# Binder edits at the surface of a YgjP-like metallopeptidase domain

The target was a YgjP-like metallopeptidase domain-containing protein from Thauera phenylacetica, possibly one domain of a longer chain. Its site combined an exposed strand edge with a neighboring helical surface of hydrophobic residues and arginines.

Target sequence: MRVVPARAARWRGAADGGEELLLPAGVDPQRVLVRALRARALAWYRGRVEEYCHRLGVAVPPVSLSSAATRWGSCSTRSGIRLHWRLIHLEPALIDYVVAHEVAHLAEMNHSPRFWGVVERLYPDWRAARAALRCAAATLPVIATAASDRGRFAGED

Starting minibinder, 75 residues: QRRRESSIRLRREGDSIIARIRFADGREFTYRMPLEIGDPFFDAMKAAARASGGSASPAELIREAERRNERAPPQ

Here is the predicted structure of the unmutated complex.
């Protein structure tokens, strides 16, 4: 015999033309949204990593999420590319810059002139994107509380 | 007696999806996400709710939306 929940999640129209998901007592709406966004972010990031790996001519590595307060992404030969799930809040072009940056590490691990040459090949306007990313990091509430990291990558600056 | 429901309101605004959370205690918080990313999330949540006929628990609804989002190809 299956116990039916006392109340279920419900959709309804909102006065402003949007839609509203009503959640029963005891449900944390932020956890609901974050769980769904993490799954969506991972699928999105995998697609973008595949695209940039194809352009670079390298094998597609494993991709996973990070929630580290100190950086947007990282790349290692053992674990592949990790990308912060909160990148999902940024413009797609800035997400692409972070992806291109980490994909470039598949060819050049150090932030050498060669590395930046790869970045420029993958993302020609990278200097503007890097500046915009640093500004965006400063305005995001959760990431802005990490005083030592404002949109940095592993080993950058 | 106070209502203890909370909500997530979603609407399209330009190139963004705006998600407004209303907590049970009345606090509000707003997330913004790109339309390309947020639209599939919105559609997945609606599809999951429709498939359940309104009987799904919140946990089951989340799992189904996660599953649908994991299958959606990126642009």
């Amino acid at each position: 015999m299956r116990v039916v929940p006392a109340r279920a999640a419900r959709w309804r129209g909102a006065a402003d033309g949007g839609e509203e998901l009503l959640l029963p007592a005891g449900v944390d709406p932020q956890r609901v949204l974050v769980r769904a966004l993490r799954a969506r972010a991972l699928a999105w990031y995998r697609g973008r990593v595949e695209e940039y790996c194809h352009r670079l001519g390298v094998a597609v590595p494993p991709v996973s999420l990070s929630s580290a307060a100190t950086r947007w992404g990282s790349c290692s030969t053992r674990s592949g590319i990790r990308l912060h799930w909160r990148l999902i809040h940024l413009e797609p072009a800035l997400i692409d810059y972070v992806v291109a940056h980490e994909v470039a590490h598949l060819a050049e691990m150090n932030h050498s002139p060669r590395f930046w040459g790869v970045v420029e090949r993958l993302y020609p306007d990278w200097r503007a994107a890097r500046a915009a990313l640093r500004c965006a990091a400063a305005t995001l509430p959760v990431i802005a509380t990490a005083a030592s990291d404002r949109g940095r990558f592993a080993g950058e600056d | 007696q106070r209502r203890r429901e909370s909500s997530i309101r979603l609407r399209r605004e330009g190139d963004s999806i705006i998600a407004r959370i209303r907590f049970a205690d009345g606090r509000e918080f707003t997330y913004r996400m790109p339309l390309e990313i947020g639209d599939p999330f919105f559609d997945a949540m609606k599809a999951a709710a429709r498939a359940s006929g309104g009987s799904a628990s919140p946990a089951e609804l989340i799992r189904e939306a996660e599953r649908r989002n994991e299958r959606a190809p990126p642009q």

The binder's first strand and the loop before it paired with the backbone of target E19, L21 and L23. Its other strands and its helices covered a surface running from target L33 and L37 to W44 and H89.

All structures and binding effects here were predicted by a model, and experiments might show otherwise. Each mutant was made from the template, the best design so far, and compared with it.

## Contacts with the target's helices

Mutant 1 combined M33K and I37Y. Binder M33 had rested on target L37, while I37 touched target W44 and I88 and made a backbone hydrogen bond to R40. Predicted affinity fell sharply, and no reliable complex emerged. A charge beside leucine or an oversized ring could each have disrupted this hydrophobic patch.

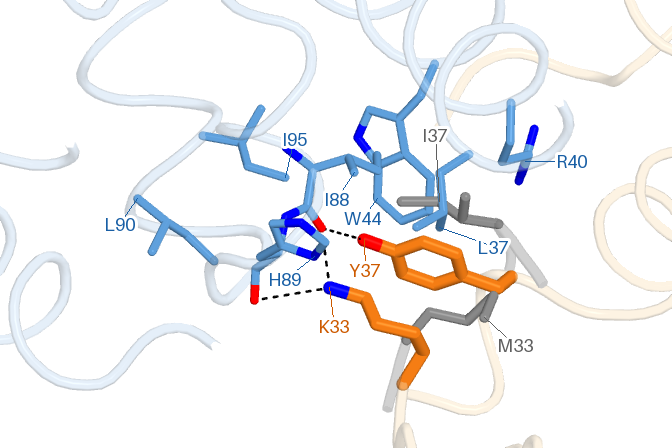
I37Y and M33K near target L37, W44 and I88, with old side chains gray, new ones orange and target residues blue. Dashes in these pictures mark polar contacts in a single prediction; the text counts only contacts that most of the models share.

Mutant 2 carried E5R, E36D and I37V, altering a salt bridge to target R10, a contact with P92 and the packing against W44 and I88. The result was a steep fall in predicted affinity, with the binder's placement uncertain. Arginine may have repelled target R10, and the shorter side chains may have left gaps.

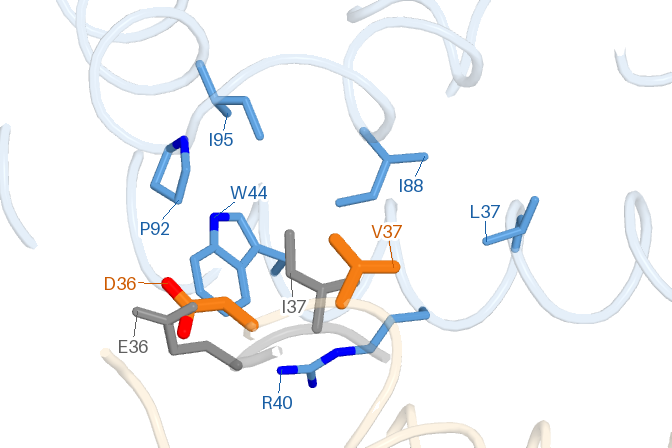
I37V and E36D near target W44, I88 and P92.

## The paired strand and the rim of the site

In mutant 3, L10E changed a residue paired with the backbone of target E19, and F42H changed a ring lying against target W11 and E19. Predicted affinity fell far below the template's. No dependable structure was available, but a new negative charge near target E19 was one plausible cause.

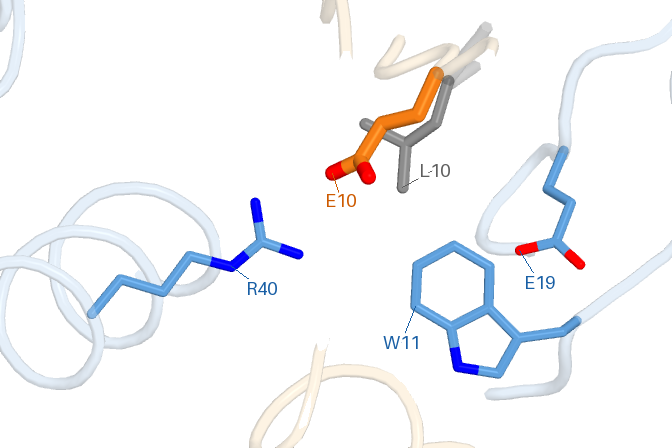
L10E beside target W11 and E19.

Mutant 4 brought together S6I, S57V and P74S. Binder S6 had hydrogen bonded to the backbones of target L23 and V27, S57 had no lasting contact, and P74 touched target W44 and G47. A large drop in predicted affinity followed, and the binder could not be placed reliably. Losing the serine hydroxyl may have contributed.

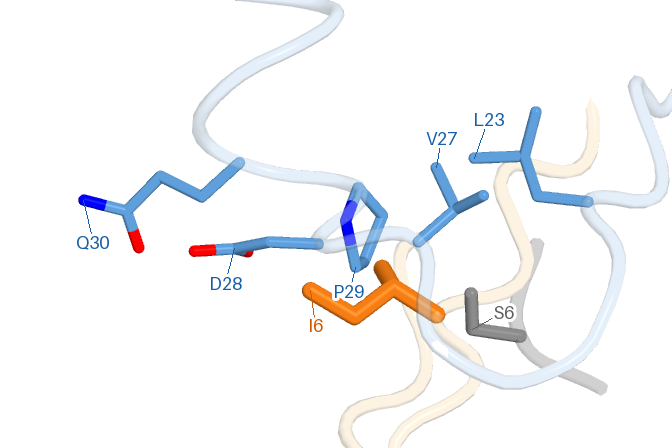
S6I overlaid on the template's pose, near target L23, V27 and P29.

Mutant 5 paired P58L with P73H, replacing prolines that touched target V27 and grazed R40, respectively. Predicted affinity fell. Binder L58 met target V32 instead, H73 found no steady partner, and salt bridges to target D16 and R35 disappeared. The rigid prolines may have helped position the binder's second helix.

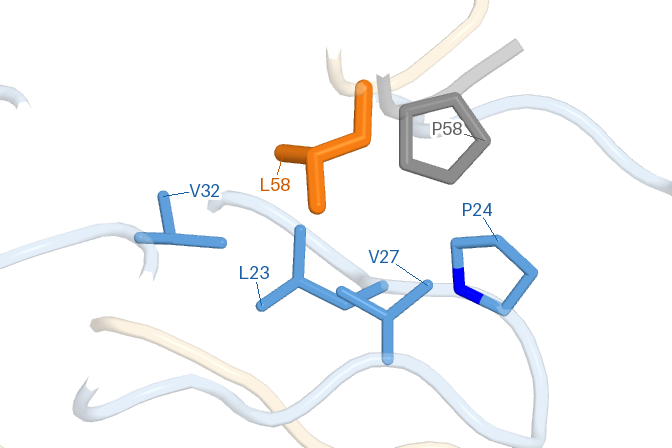
P58L near target P24, V27 and V32.

The edits in mutant 6 were L10Q, at the backbone pairing with target E19, and F41W, where phenylalanine lay against target L33 and A36. Predicted affinity dropped steeply, leaving no trustworthy complex. Glutamine may have been too polar for its position, or tryptophan too large.

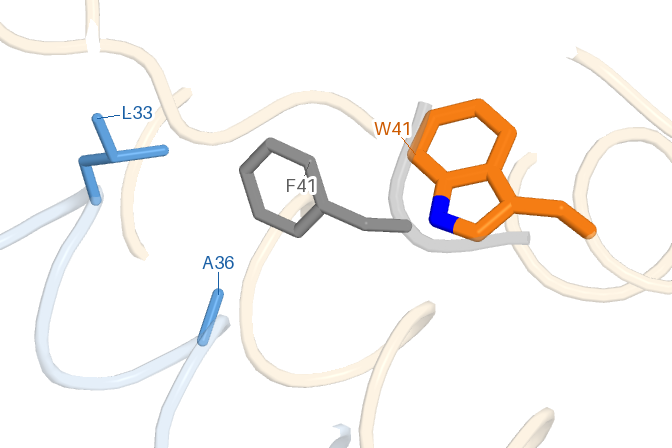
F41W overlaid on the template's pose, beside target L33 and A36.

Mutant 7 carried P34L and I62E. Binder P34 had sat against target H89 and P92, and I62 against target V32 and R35. The fall in predicted affinity was large. Binder L34 touched target E91 instead, while E62 kept no steady contact despite the nearby arginine. Close nonpolar packing seemed more useful here than a possible charge pair.

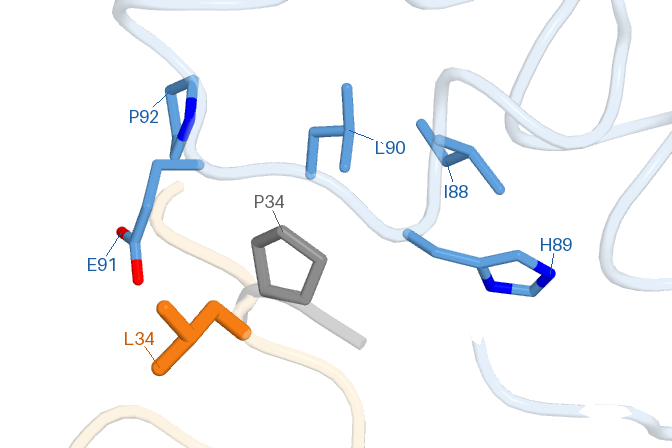
P34L beside target H89, E91 and P92.

In mutant 8, E36N altered the contact with target P92, and F42M replaced the ring against target W11 and E19. Predicted affinity declined. Binder N36 reached target W44, but M42 lost contact and binder I37 lost its hydrogen bond to target R40. The first helix may have settled differently.

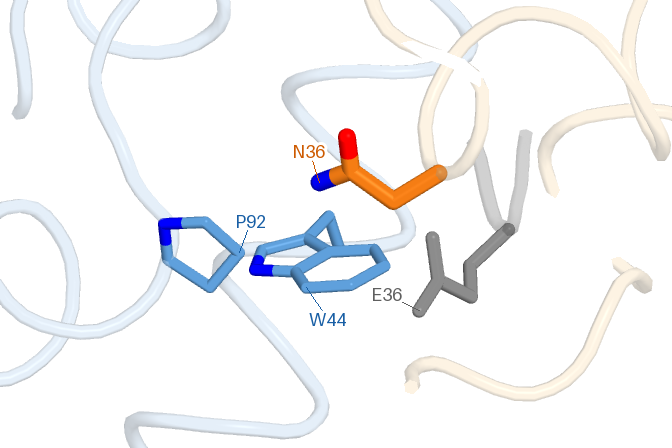
E36N near target W44 and P92.

Mutant 9 introduced M33E, P40G and P58R at residues that had touched target L37, R40 and V27, respectively. Predicted affinity fell heavily, and no convincing arrangement was found. Charges at nonpolar contacts could have been costly, as could a flexible glycine in the first helix.

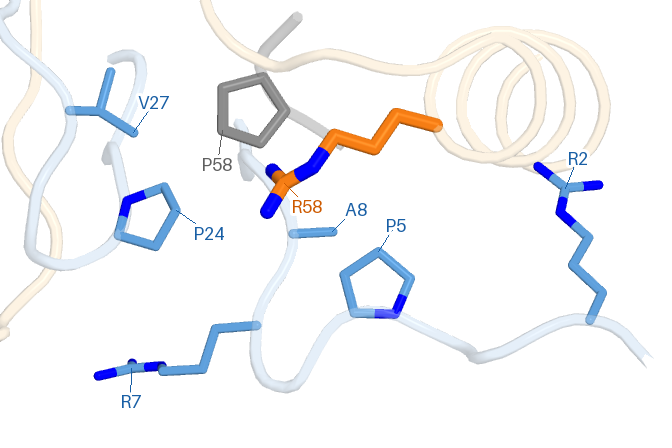
P58R overlaid on the template's pose, near target R7, P24 and V27.

## Target W11 and the face of the binder's sheet

Mutant 10 combined R2P, at a residue without steady target contact, with A49Y, where alanine touched target W11. Predicted affinity rose, and both edits entered the template. Binder Y49 lay against target R10 and W11 and hydrogen bonded to the W11 backbone, while binder P2 stayed free. Tyrosine's ring and hydroxyl plausibly suited this spot, although neither edit was tested alone.

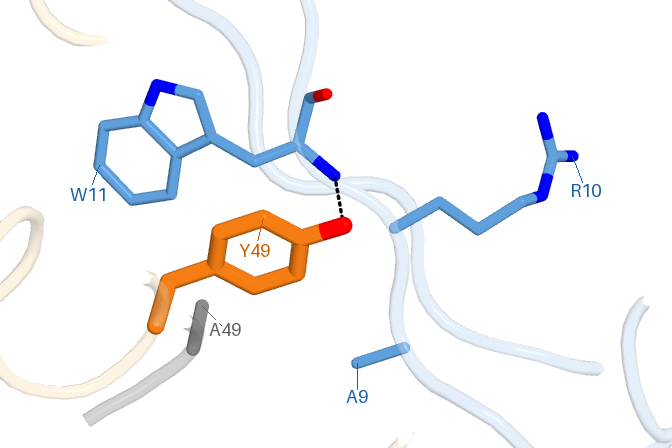
A49Y beside target A9, R10 and W11.

Mutant 11 carried R9L and Y31Q. Binder R9 had touched target A14 and formed a salt bridge with D16, while Y31 contacted target L33 and H89 and hydrogen bonded to Q30. Predicted affinity was essentially unchanged, so the template stayed. Binder L9 met target G18, and Q31 hydrogen bonded to target H89, perhaps offsetting what was lost.

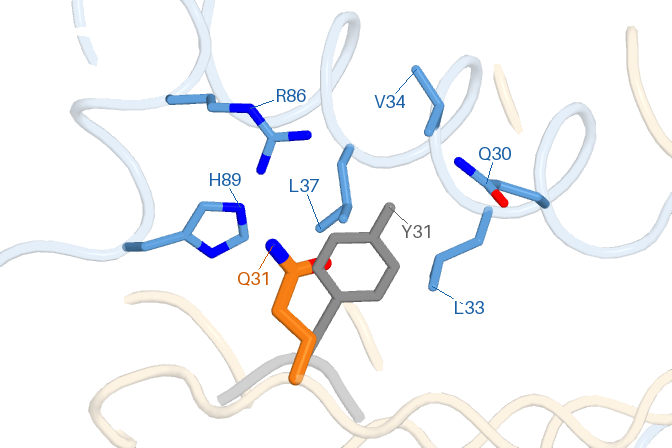
Y31Q near target Q30, L33 and H89.

F23D, Y31F and P73R made up mutant 12. Binder F23 had covered target P29 and Q30, Y31 met target Q30, L33 and H89, and P73 grazed target R40. A rise in predicted affinity carried all three edits forward. Binder F31 kept the packing without the hydrogen bond, D23 and R73 made only glancing contacts, and N69 gained a hydrogen bond to target R40. The tyrosine hydroxyl appeared dispensable, but the contacts did not clearly explain the gain.

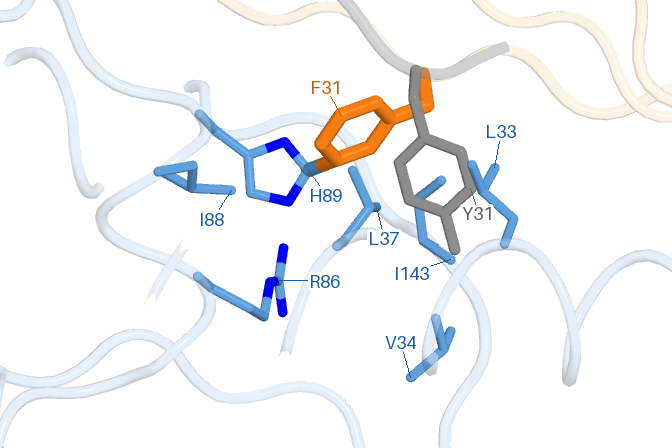
Y31F near target L33, L37 and H89.

## The outer loops and the surroundings of target R40

Mutant 13 combined E5D, P40N and A56D. Binder E5 had formed a salt bridge with target R10 and touched L22, P40 brushed target R40, and A56 paired with the backbone of target A9. Predicted affinity fell sharply. Binder D5 bridged to both target R7 and R10, but N40 lost contact and D56 touched target A9 without the backbone bond. Extra charge pairing apparently could not make up for such losses.

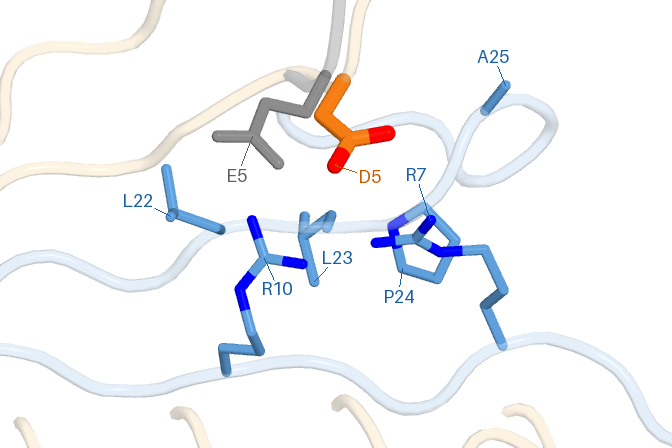
E5D near target R7, R10 and L23.

In mutant 14, R32L changed a residue whose backbone bonded to target H89, and R73H changed one that skimmed target A43, G47 and E50. Predicted affinity went down. The backbone bond survived, and binder H73 only brushed target R40. Losing positive charge near target E50 or E91 may have mattered, though the contacts offered little evidence.

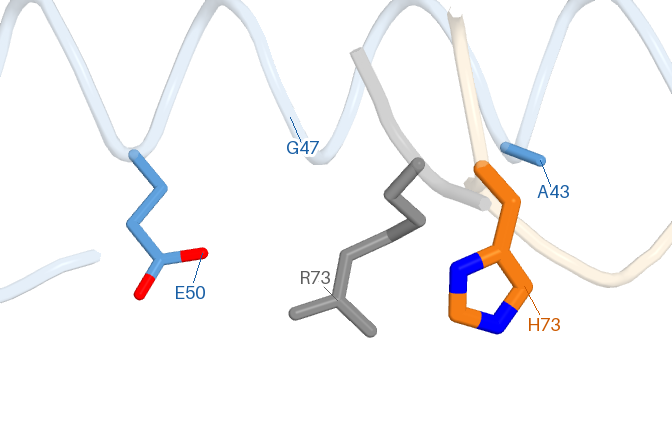
R73H near target A43, G47 and E50.

Mutant 15 paired I21T with N69L. Binder I21 had rested on target P29, Q30 and L33, and N69 hydrogen bonded to target R40. Predicted affinity rose, and this mutant became the template. Binder T21 kept the same partners, L69 only grazed target R40, F29 gained target Q30, and F31 reached target W85 and I88. Together the edits may have let the sheet settle closer.

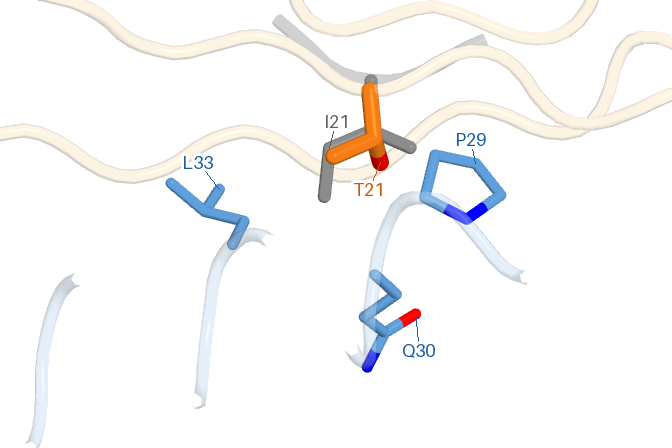
I21T beside target P29, Q30 and L33.

## The binder's first helix and the strand edge

Mutant 16 carried R32H, E36W and Y49D, at residues that had engaged target H89, W44, and R10 and W11, respectively. Predicted affinity dropped a long way. Binder W36 spread across target W44, P92 and I95, but H32 and D49 lacked their predecessors' hydrogen bonds, and F31 left target L37, W85 and I88. These losses probably outweighed the new packing.

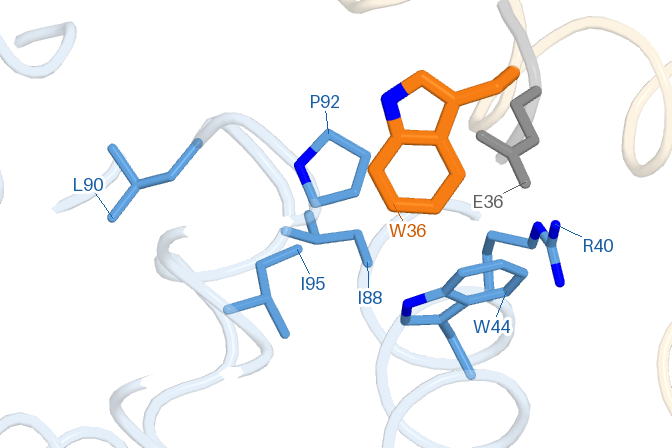
E36W near target W44, P92 and I95.

Mutant 17 combined R32H, F41A and S52T. Binder R32 had bonded to target H89, F41 lay against target A36 and R40, and S52 grazed target R2. There was a large fall in predicted affinity. Binder H32 bonded to target E91 instead, A41 touched target L37, T52 had no steady partner, and F31 lost target W85 and I88. Removing the ring may have left a hollow that shifted the interface.

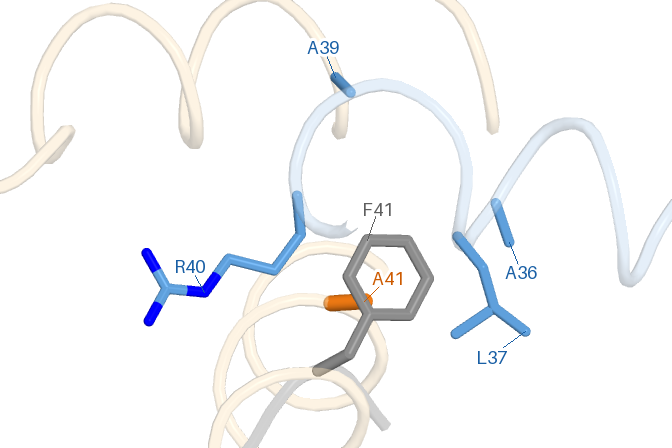
F41A near target A36, L37 and R40.

In mutant 18, I8Y accompanied F41A, which again removed the ring against target A36 and R40. Binder I8 had paired with the backbone of target L21 and nestled among L23, V32 and L33. Predicted affinity fell steeply, with no reliable complex to inspect. Tyrosine may have crowded that pocket, though F41A could also have been responsible.

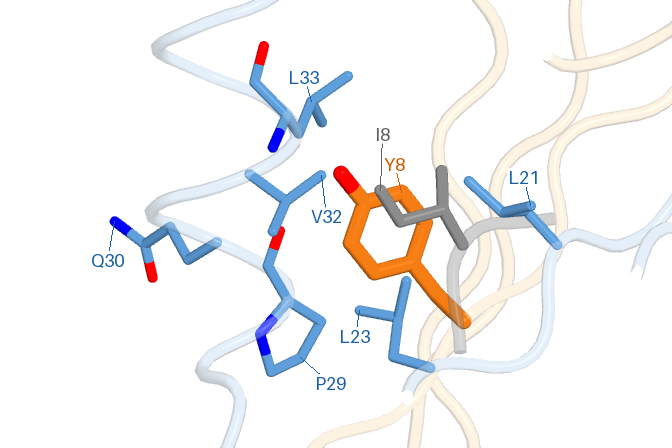
I8Y overlaid on the template's pose, among target L21, L23, V32 and L33.

Mutant 19 introduced E5I, S6V and R73L. Binder E5 and R73 had formed salt bridges with target R10 and E50, and S6 bonded to the backbones of target L23 and V27. Predicted affinity fell far. Both bridges vanished, and binder V6 kept the bond to target L23 but lost the one to V27. These loop positions seemed to need their polar groups.

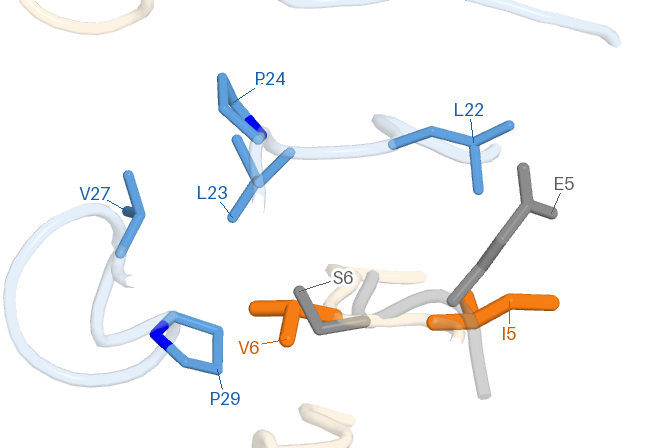
S6V and E5I near target L22, L23 and V27, with the template overlaid on the mutant's pose.

## The whole interface

Mutant 15 was the best design overall, with predicted affinity far above the start and a confidently modelled interface. It carried R2P, I21T, F23D, Y31F, A49Y, N69L and P73R.

Final sequence: QPRRESSIRLRREGDSIIARTRDADGREFTFRMPLEIGDPFFDAMKAAYRASGGSASPAELIREAERRLERARPQ

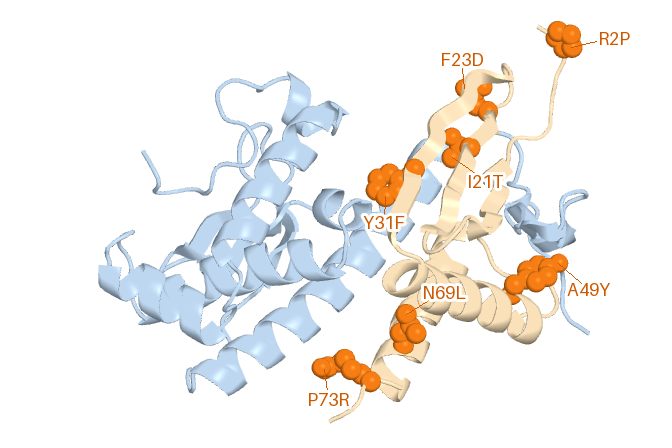
The final complex, with the target pale blue, the binder pale orange and side chains that differ from the start as orange spheres.

Because edits always came in groups, preferences at single positions remained inferences. The predictions favored a binder strand paired with target E19, L21 and L23, with aliphatic side chains at binder positions 8 and 10, serine at 6 and glutamate at 5. Tyrosine at binder position 49 suited target W11, offering both packing and a hydrogen bond.

Across the target's helices and adjoining loops, the predictions favored nonpolar binder residues of fitting size: F31, M33, P34, I37, F41, P58 and I62. A small threonine served at binder position 21, with arginines at 32 and 73 on the rim. They disfavored mutants that put charges into nonpolar contacts, enlarged binder I8, resized I37 or F41, or traded the polar loop contacts for hydrophobic side chains.